Side-chain replacements in a nanobody against a KTSC domain-containing protein

The target was a KTSC domain-containing protein from Microbacterium.

Target sequence, possibly a single domain of the protein: MKRVTVESSVIAEVGYDPDLSAMDVLFTTGELYRYYAVPPSVHRGLIGADSPGAFFSQRVRDVYPVEHVGLG

Starting nanobody, numbered sequentially rather than by an antibody scheme: QVQLAESGGGLVQAGGSLRLSCAASGRTDSIFWMGWFRQAPGKERDFVAGILLDNGRTYYADSVKGRFTITRDNYKNTLYLQMDSLKPEDTAVYYCKGLYRLGGSDLWEPVWGQGTLVTVSS

All structures and outcomes described here were computed predictions, and none came from an experiment.

In a word, the prediction for Lys97Ala was worse, and by a large margin. In the starting design, Lys97 of the nanobody's CDR3 formed a salt bridge with target Glu31 and a hydrogen bond to the backbone of target Gly30. Alanine had neither the charge nor the reach for these interactions, and the variant could not be placed reliably on the target. The lysine appeared to act as a polar anchor, and the starting design remained the current lead.

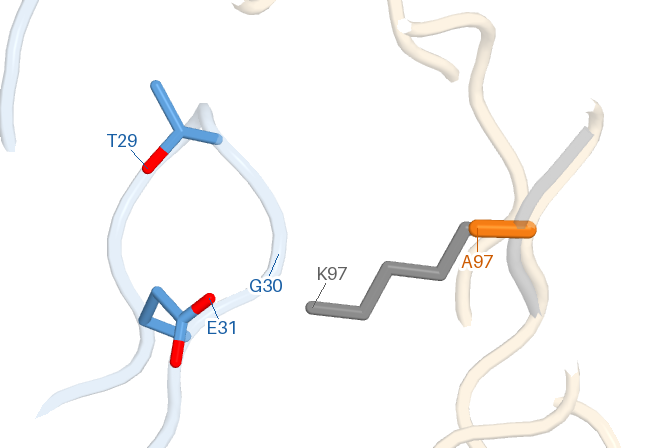
Lys97Ala laid onto the earlier design's pose, with the old side chain in gray, the new one in orange, and target Thr29, Gly30 and Glu31 in blue. Here and below, any dashes link polar atoms that lie close in one sampled model; only those that persist from model to model count as bonds in the text.

With Tyr59Asp, predicted binding went down sharply. Tyr59, in CDR2, had rested against target Ala12 and Thr28, whose small side chains offered methyl groups to its ring. The aspartate variant had no dependable binding geometry. A short, strongly hydrated carboxylate was probably a poor substitute for a broad aromatic surface on this uncharged patch.

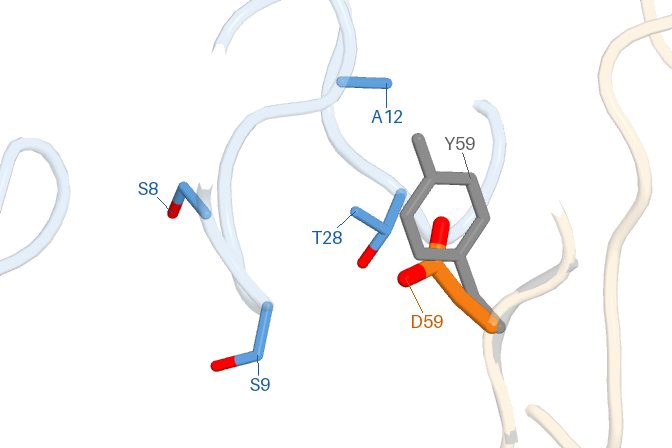
Tyr59Asp laid onto the earlier design's pose, beside target Ser8, Ser9, Ala12 and Thr28.

When Asp54Ser was introduced, the current lead was outperformed in predicted binding. Asp54 in CDR2 had held a negative charge close to target Glu13, whereas the neutral serine only grazed Glu13 and Thr5. Relief of this repulsion was the likeliest source of the gain. Elsewhere, binder Trp33 gained packing against target Thr28, and binder Asp106 gained a backbone hydrogen bond to target Arg34. Binder Leu52 lost its contact with Glu13, and binder Asn55 its hydrogen bond to Thr5. Ser54 was carried forward.

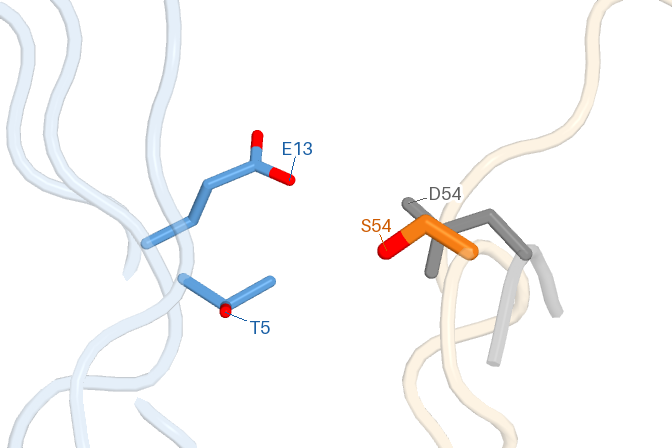
Asp54Ser, shown with target Thr5 and Glu13.

On assessment, Asp106Gly was predicted to underperform the current lead. The backbone hydrogen bond from this CDR3 position to target Arg34 survived, and new packing even appeared between binder Leu52 and target Glu13 and between binder Pro110 and target Gly70. The contacts therefore did not explain the decline. Glycine may have made the loop more flexible and so more costly to order against the target.

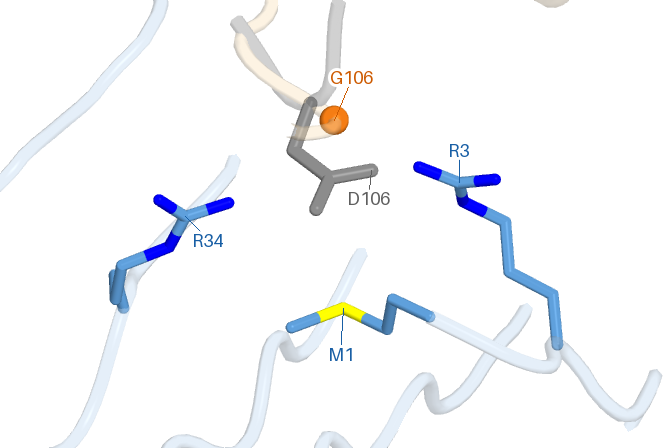
Asp106Gly, shown with target Met1, Arg3 and Arg34.

Arg57Ile was considered next, and relative to the current lead it lowered the computed affinity. Arg57 in CDR2 had only brushed target Val6, Glu7 and Ser8, and isoleucine made no persistent contact at all. The arginine had, however, formed a salt bridge with Glu7 in the starting design. A long, positive side chain may thus have been useful near that acid even without close pairing.

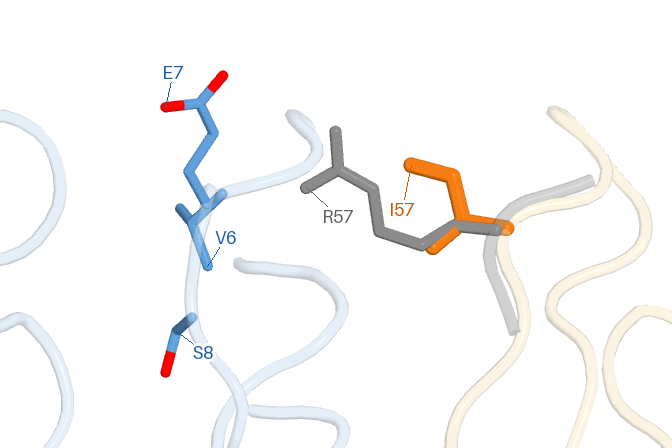
Arg57Ile, shown with target Val6, Glu7 and Ser8.

The Trp108Leu variant was dropped, as it was predicted to bind far more weakly. Trp108 in CDR3 had lain against target Asp24, Leu32 and Val69, with a hydrogen bond between its backbone and that of target Gly70. With leucine, no trustworthy arrangement of the complex emerged. Hydrophobic character alone seemed insufficient here, perhaps because a branched side chain fitted poorly where a flat ring had been.

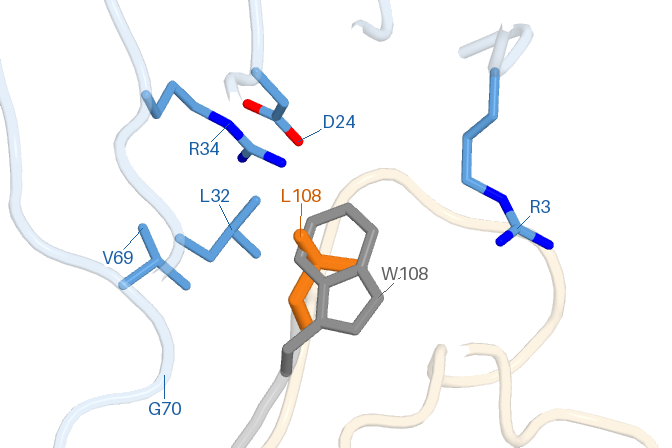
Trp108Leu, shown with target Arg3, Asp24, Leu32, Arg34, Val69 and Gly70.

Summed up in a word, the predicted binding of Pro110Val was better. Neither proline nor valine at this CDR3 position kept a steady hold on the target, but the neighboring residues gained contacts: Trp108 formed a main-chain hydrogen bond with the backbone of target Leu71, and Glu109 packed against the same leucine. Removing the constraint of the proline ring plausibly let the loop settle along the target's C-terminal segment. The current lead now carried Asp54Ser + Pro110Val.

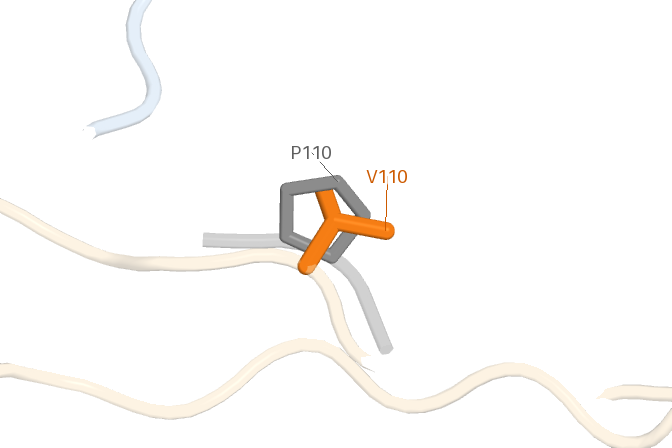
Pro110Val, with no target residue near enough to be drawn.

With Trp108Tyr, modelled binding went down. Tyrosine still packed against target Leu32 and Val69, but the tryptophan's hydrogen bond to the Val69 backbone was gone, as was the main-chain bond with target Leu71. Binder Phe32 parted from target Leu32 and binder Glu109 from Leu71, while binder Val110 gained contact with target Gly70. The phenol ring apparently reproduced the packing of the indole without supporting the surrounding interactions.

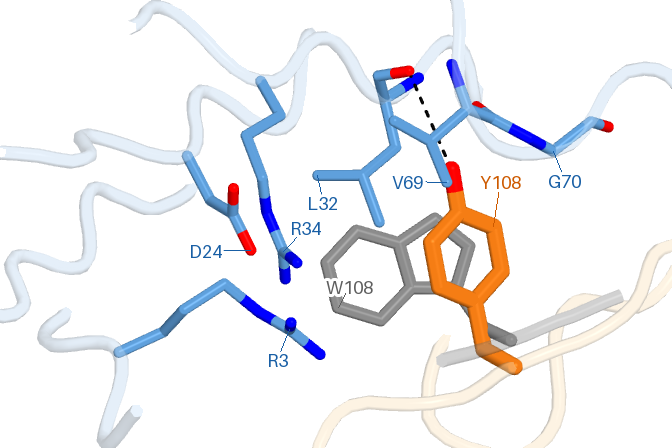
Trp108Tyr, shown with target Arg3, Asp24, Leu32, Arg34, Val69 and Gly70.

When Ser105Thr was introduced, the current lead was roughly matched in predicted binding. Neither residue at this CDR3 position engaged the target consistently, so the added methyl group presumably had little to gain or disturb. Serine was retained.

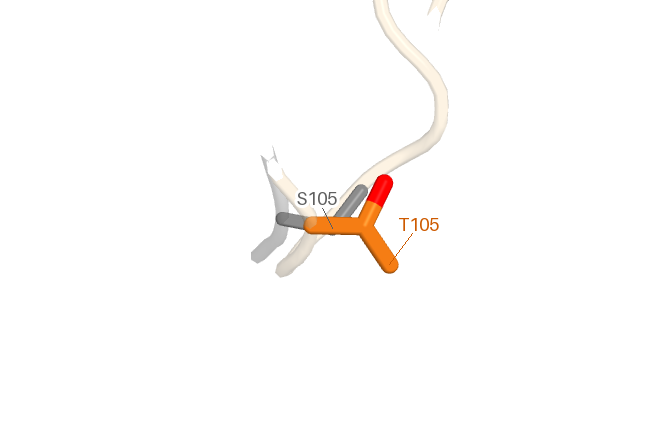
Ser105Thr, with no target residue close enough to appear.

Assessed against the current lead, Tyr59Glu was predicted to fall far short. The tyrosine had been packed against target Thr28, and the glutamate variant could not be positioned with confidence. Glutamate's extra methylene did not remedy the loss seen with aspartate, which suggested that the trouble lay in the charge, the missing ring, or both.

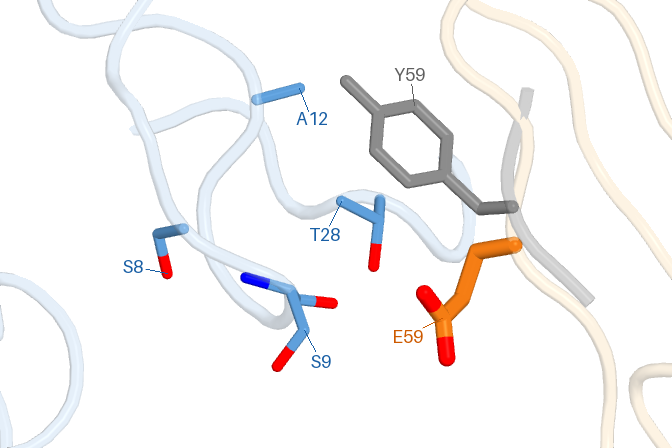
Tyr59Glu, shown with target Ser8, Ser9, Ala12 and Thr28.

In the case of Tyr59Gly, the expected affinity was greatly lowered relative to the current lead. Glycine left no side chain to cover target Thr28, and again there was no reliable model of the complex. Because this replacement added no charge, the failures of the two acids could not simply be blamed on their carboxylates. Loss of the tyrosine side chain was the common feature and the likeliest cause.

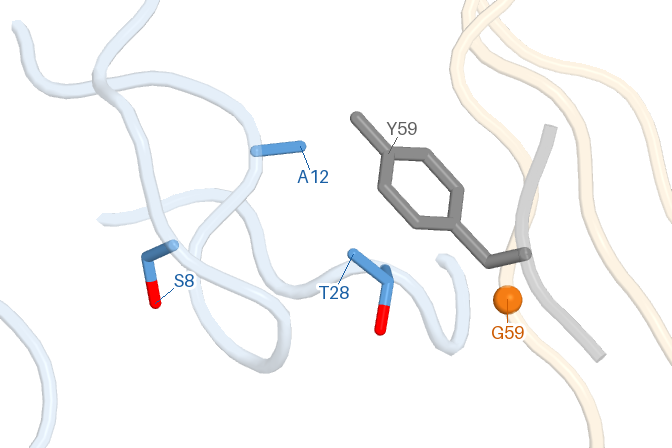
Tyr59Gly, shown with target Ser8, Ala12 and Thr28.

The Phe32Ile variant was set aside as a weaker predicted binder. Phe32 in CDR1 had spanned target Leu26 and Leu32, whereas isoleucine made only glancing contact with Leu26. The effects extended to CDR3, where Leu99 lost its packing against target Gly30 and Trp108 lost its hydrogen bonds to target Val69 and Leu71, although it gained contact with target Arg3. The reach of the phenyl ring probably served both to cover the leucines and to support the adjacent loop.

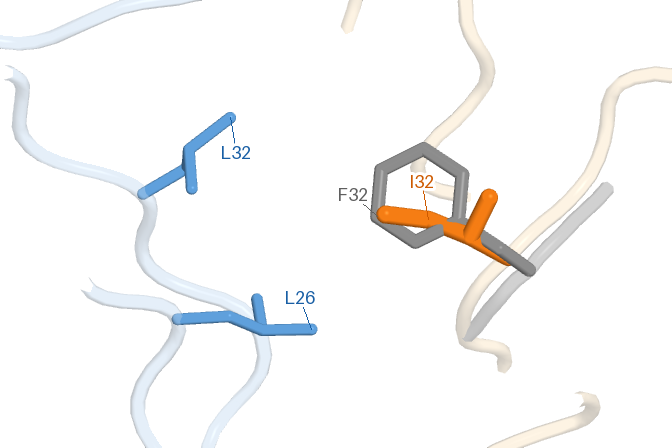
Phe32Ile, shown with target Leu26 and Leu32.

The one-word prediction for Trp108Phe was worse. Like tyrosine, phenylalanine preserved the packing against target Leu32 and Val69 but gave up the hydrogen bonds to the backbones of Val69 and Leu71. The same secondary changes followed: binder Phe32 and Glu109 lost contact with target Leu32 and Leu71, respectively, and binder Val110 met target Gly70. This resemblance suggested that the hydroxyl group had not been the problem with tyrosine.

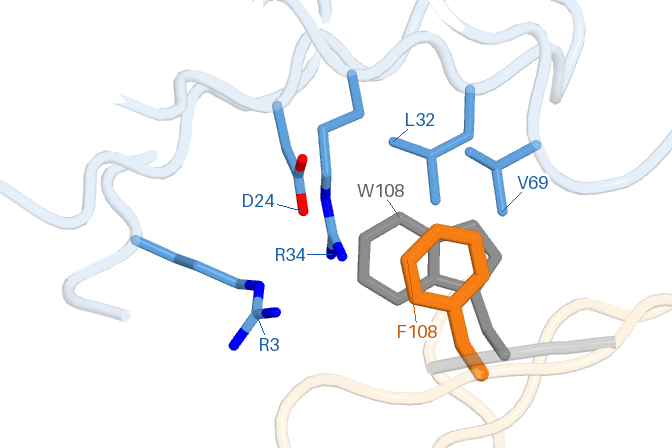
Trp108Phe, shown with target Arg3, Asp24, Leu32, Arg34 and Val69.

With Asp106Phe, predicted binding stayed about where it was. The replacement removed a negative charge near target Asp17, added packing against target Leu20 and Arg34, and kept the backbone hydrogen bond to Arg34. Binder Ser105 gained a backbone hydrogen bond to target Arg3, while binder Trp108 lost its bond with target Leu71. Gains and losses may have cancelled, and aspartate was retained. Taken with the glycine variant, the result implied that having a side chain here mattered more than having a charge.

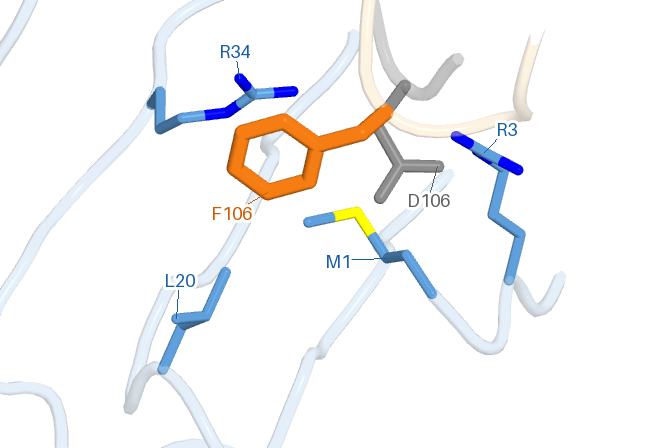
Asp106Phe, shown with target Met1, Arg3, Leu20 and Arg34.

When Trp108Ser was introduced, the current lead was surpassed in predicted binding. Serine only skimmed target Arg3, Leu32 and Val69, giving up the tryptophan's packing and hydrogen bonds. Binder Phe32 exchanged its contact with target Leu32 for one with Arg3, binder Val110 packed against target Gly70, and binder Glu109 left target Leu71. Most of these shifts had also accompanied tyrosine and phenylalanine, so the contacts did not fully explain the gain, although the pairing of Phe32 with Arg3 was distinctive. A small polar residue may have allowed a rearrangement that leucine and the six-membered rings obstructed. Ser108 was carried forward.

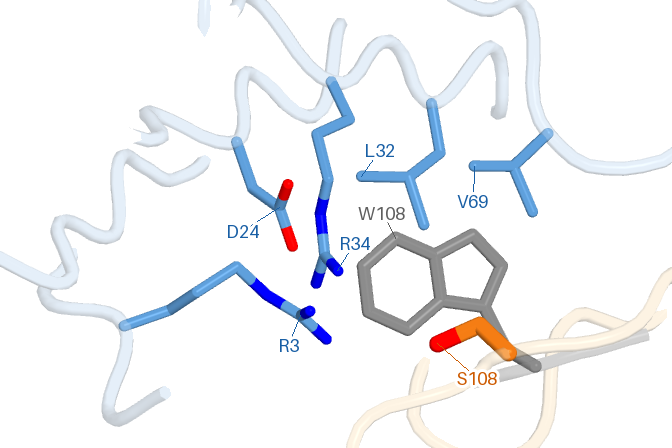
Trp108Ser, shown with target Arg3, Asp24, Leu32, Arg34 and Val69.

On assessment, Leu99Val was predicted to underperform the current lead by a wide margin. Leu99 in CDR3 had packed against target Gly30, where the absence of a side chain allowed a close approach to the backbone. Valine, shorter and branched nearer its own main chain, scarcely reached target Gly30 and Leu32. Binder Asp106 also lost a salt bridge with target Arg34, and a new hydrogen bond from binder Ser108 to target Arg3 did not compensate. The length of leucine appeared to be important, and it was retained.

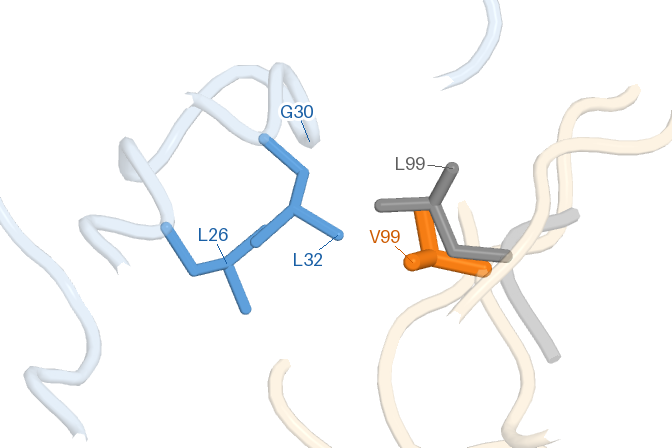
Leu99Val, shown with target Leu26, Gly30 and Leu32.

The best design overall was Asp54Ser + Pro110Val + Trp108Ser. It was predicted to bind far better than the starting nanobody, with moderate confidence in the modelled interface.

Final sequence: QVQLAESGGGLVQAGGSLRLSCAASGRTDSIFWMGWFRQAPGKERDFVAGILLSNGRTYYADSVKGRFTITRDNYKNTLYLQMDSLKPEDTAVYYCKGLYRLGGSDLSEVVWGQGTLVTVSS

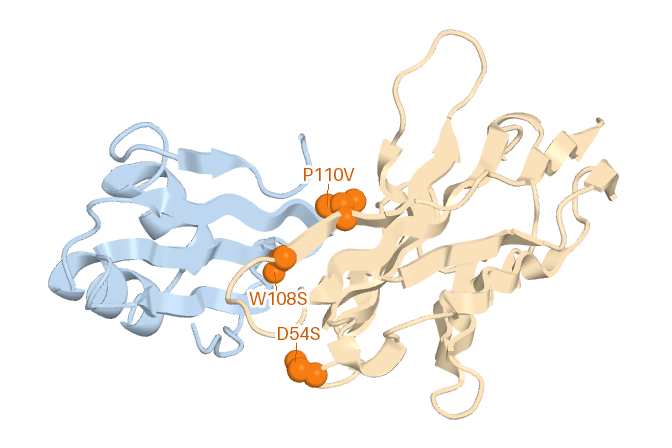
The whole final complex, with the target in pale blue, the binder in pale orange, and the side chains of Ser54, Ser108 and Val110 as orange spheres.

The predictions favored a binder that held the target's Leu26 to Glu31 stretch closely. This called for a long, positive Lys97 at target Gly30 and Glu31, a Leu99 able to reach Gly30, and the aromatic rings of Tyr59 against target Thr28 and Phe32 against target Leu26. Binder Trp33 and framework Phe47 also contacted this stretch, though neither was varied. Near the target's other acids, the preference was for positive Arg57 at Glu7 and neutral Ser54 at Glu13, which formed a salt bridge and a hydrogen bond, respectively, in the final model.

Farther along CDR3, the predictions favored valine over proline at position 110, where it ultimately packed against target Val69 and Gly70. With that valine present, a small serine at 108 was preferred even to tryptophan, while position 106 accepted aspartate or phenylalanine, and position 105 serine or threonine. The choices they disfavored were an acid facing target Glu13, shorter side chains at binder positions 57, 97 and 99, loss of the rings at 32 and 59, glycine at 106, and leucine, phenylalanine or tyrosine at 108.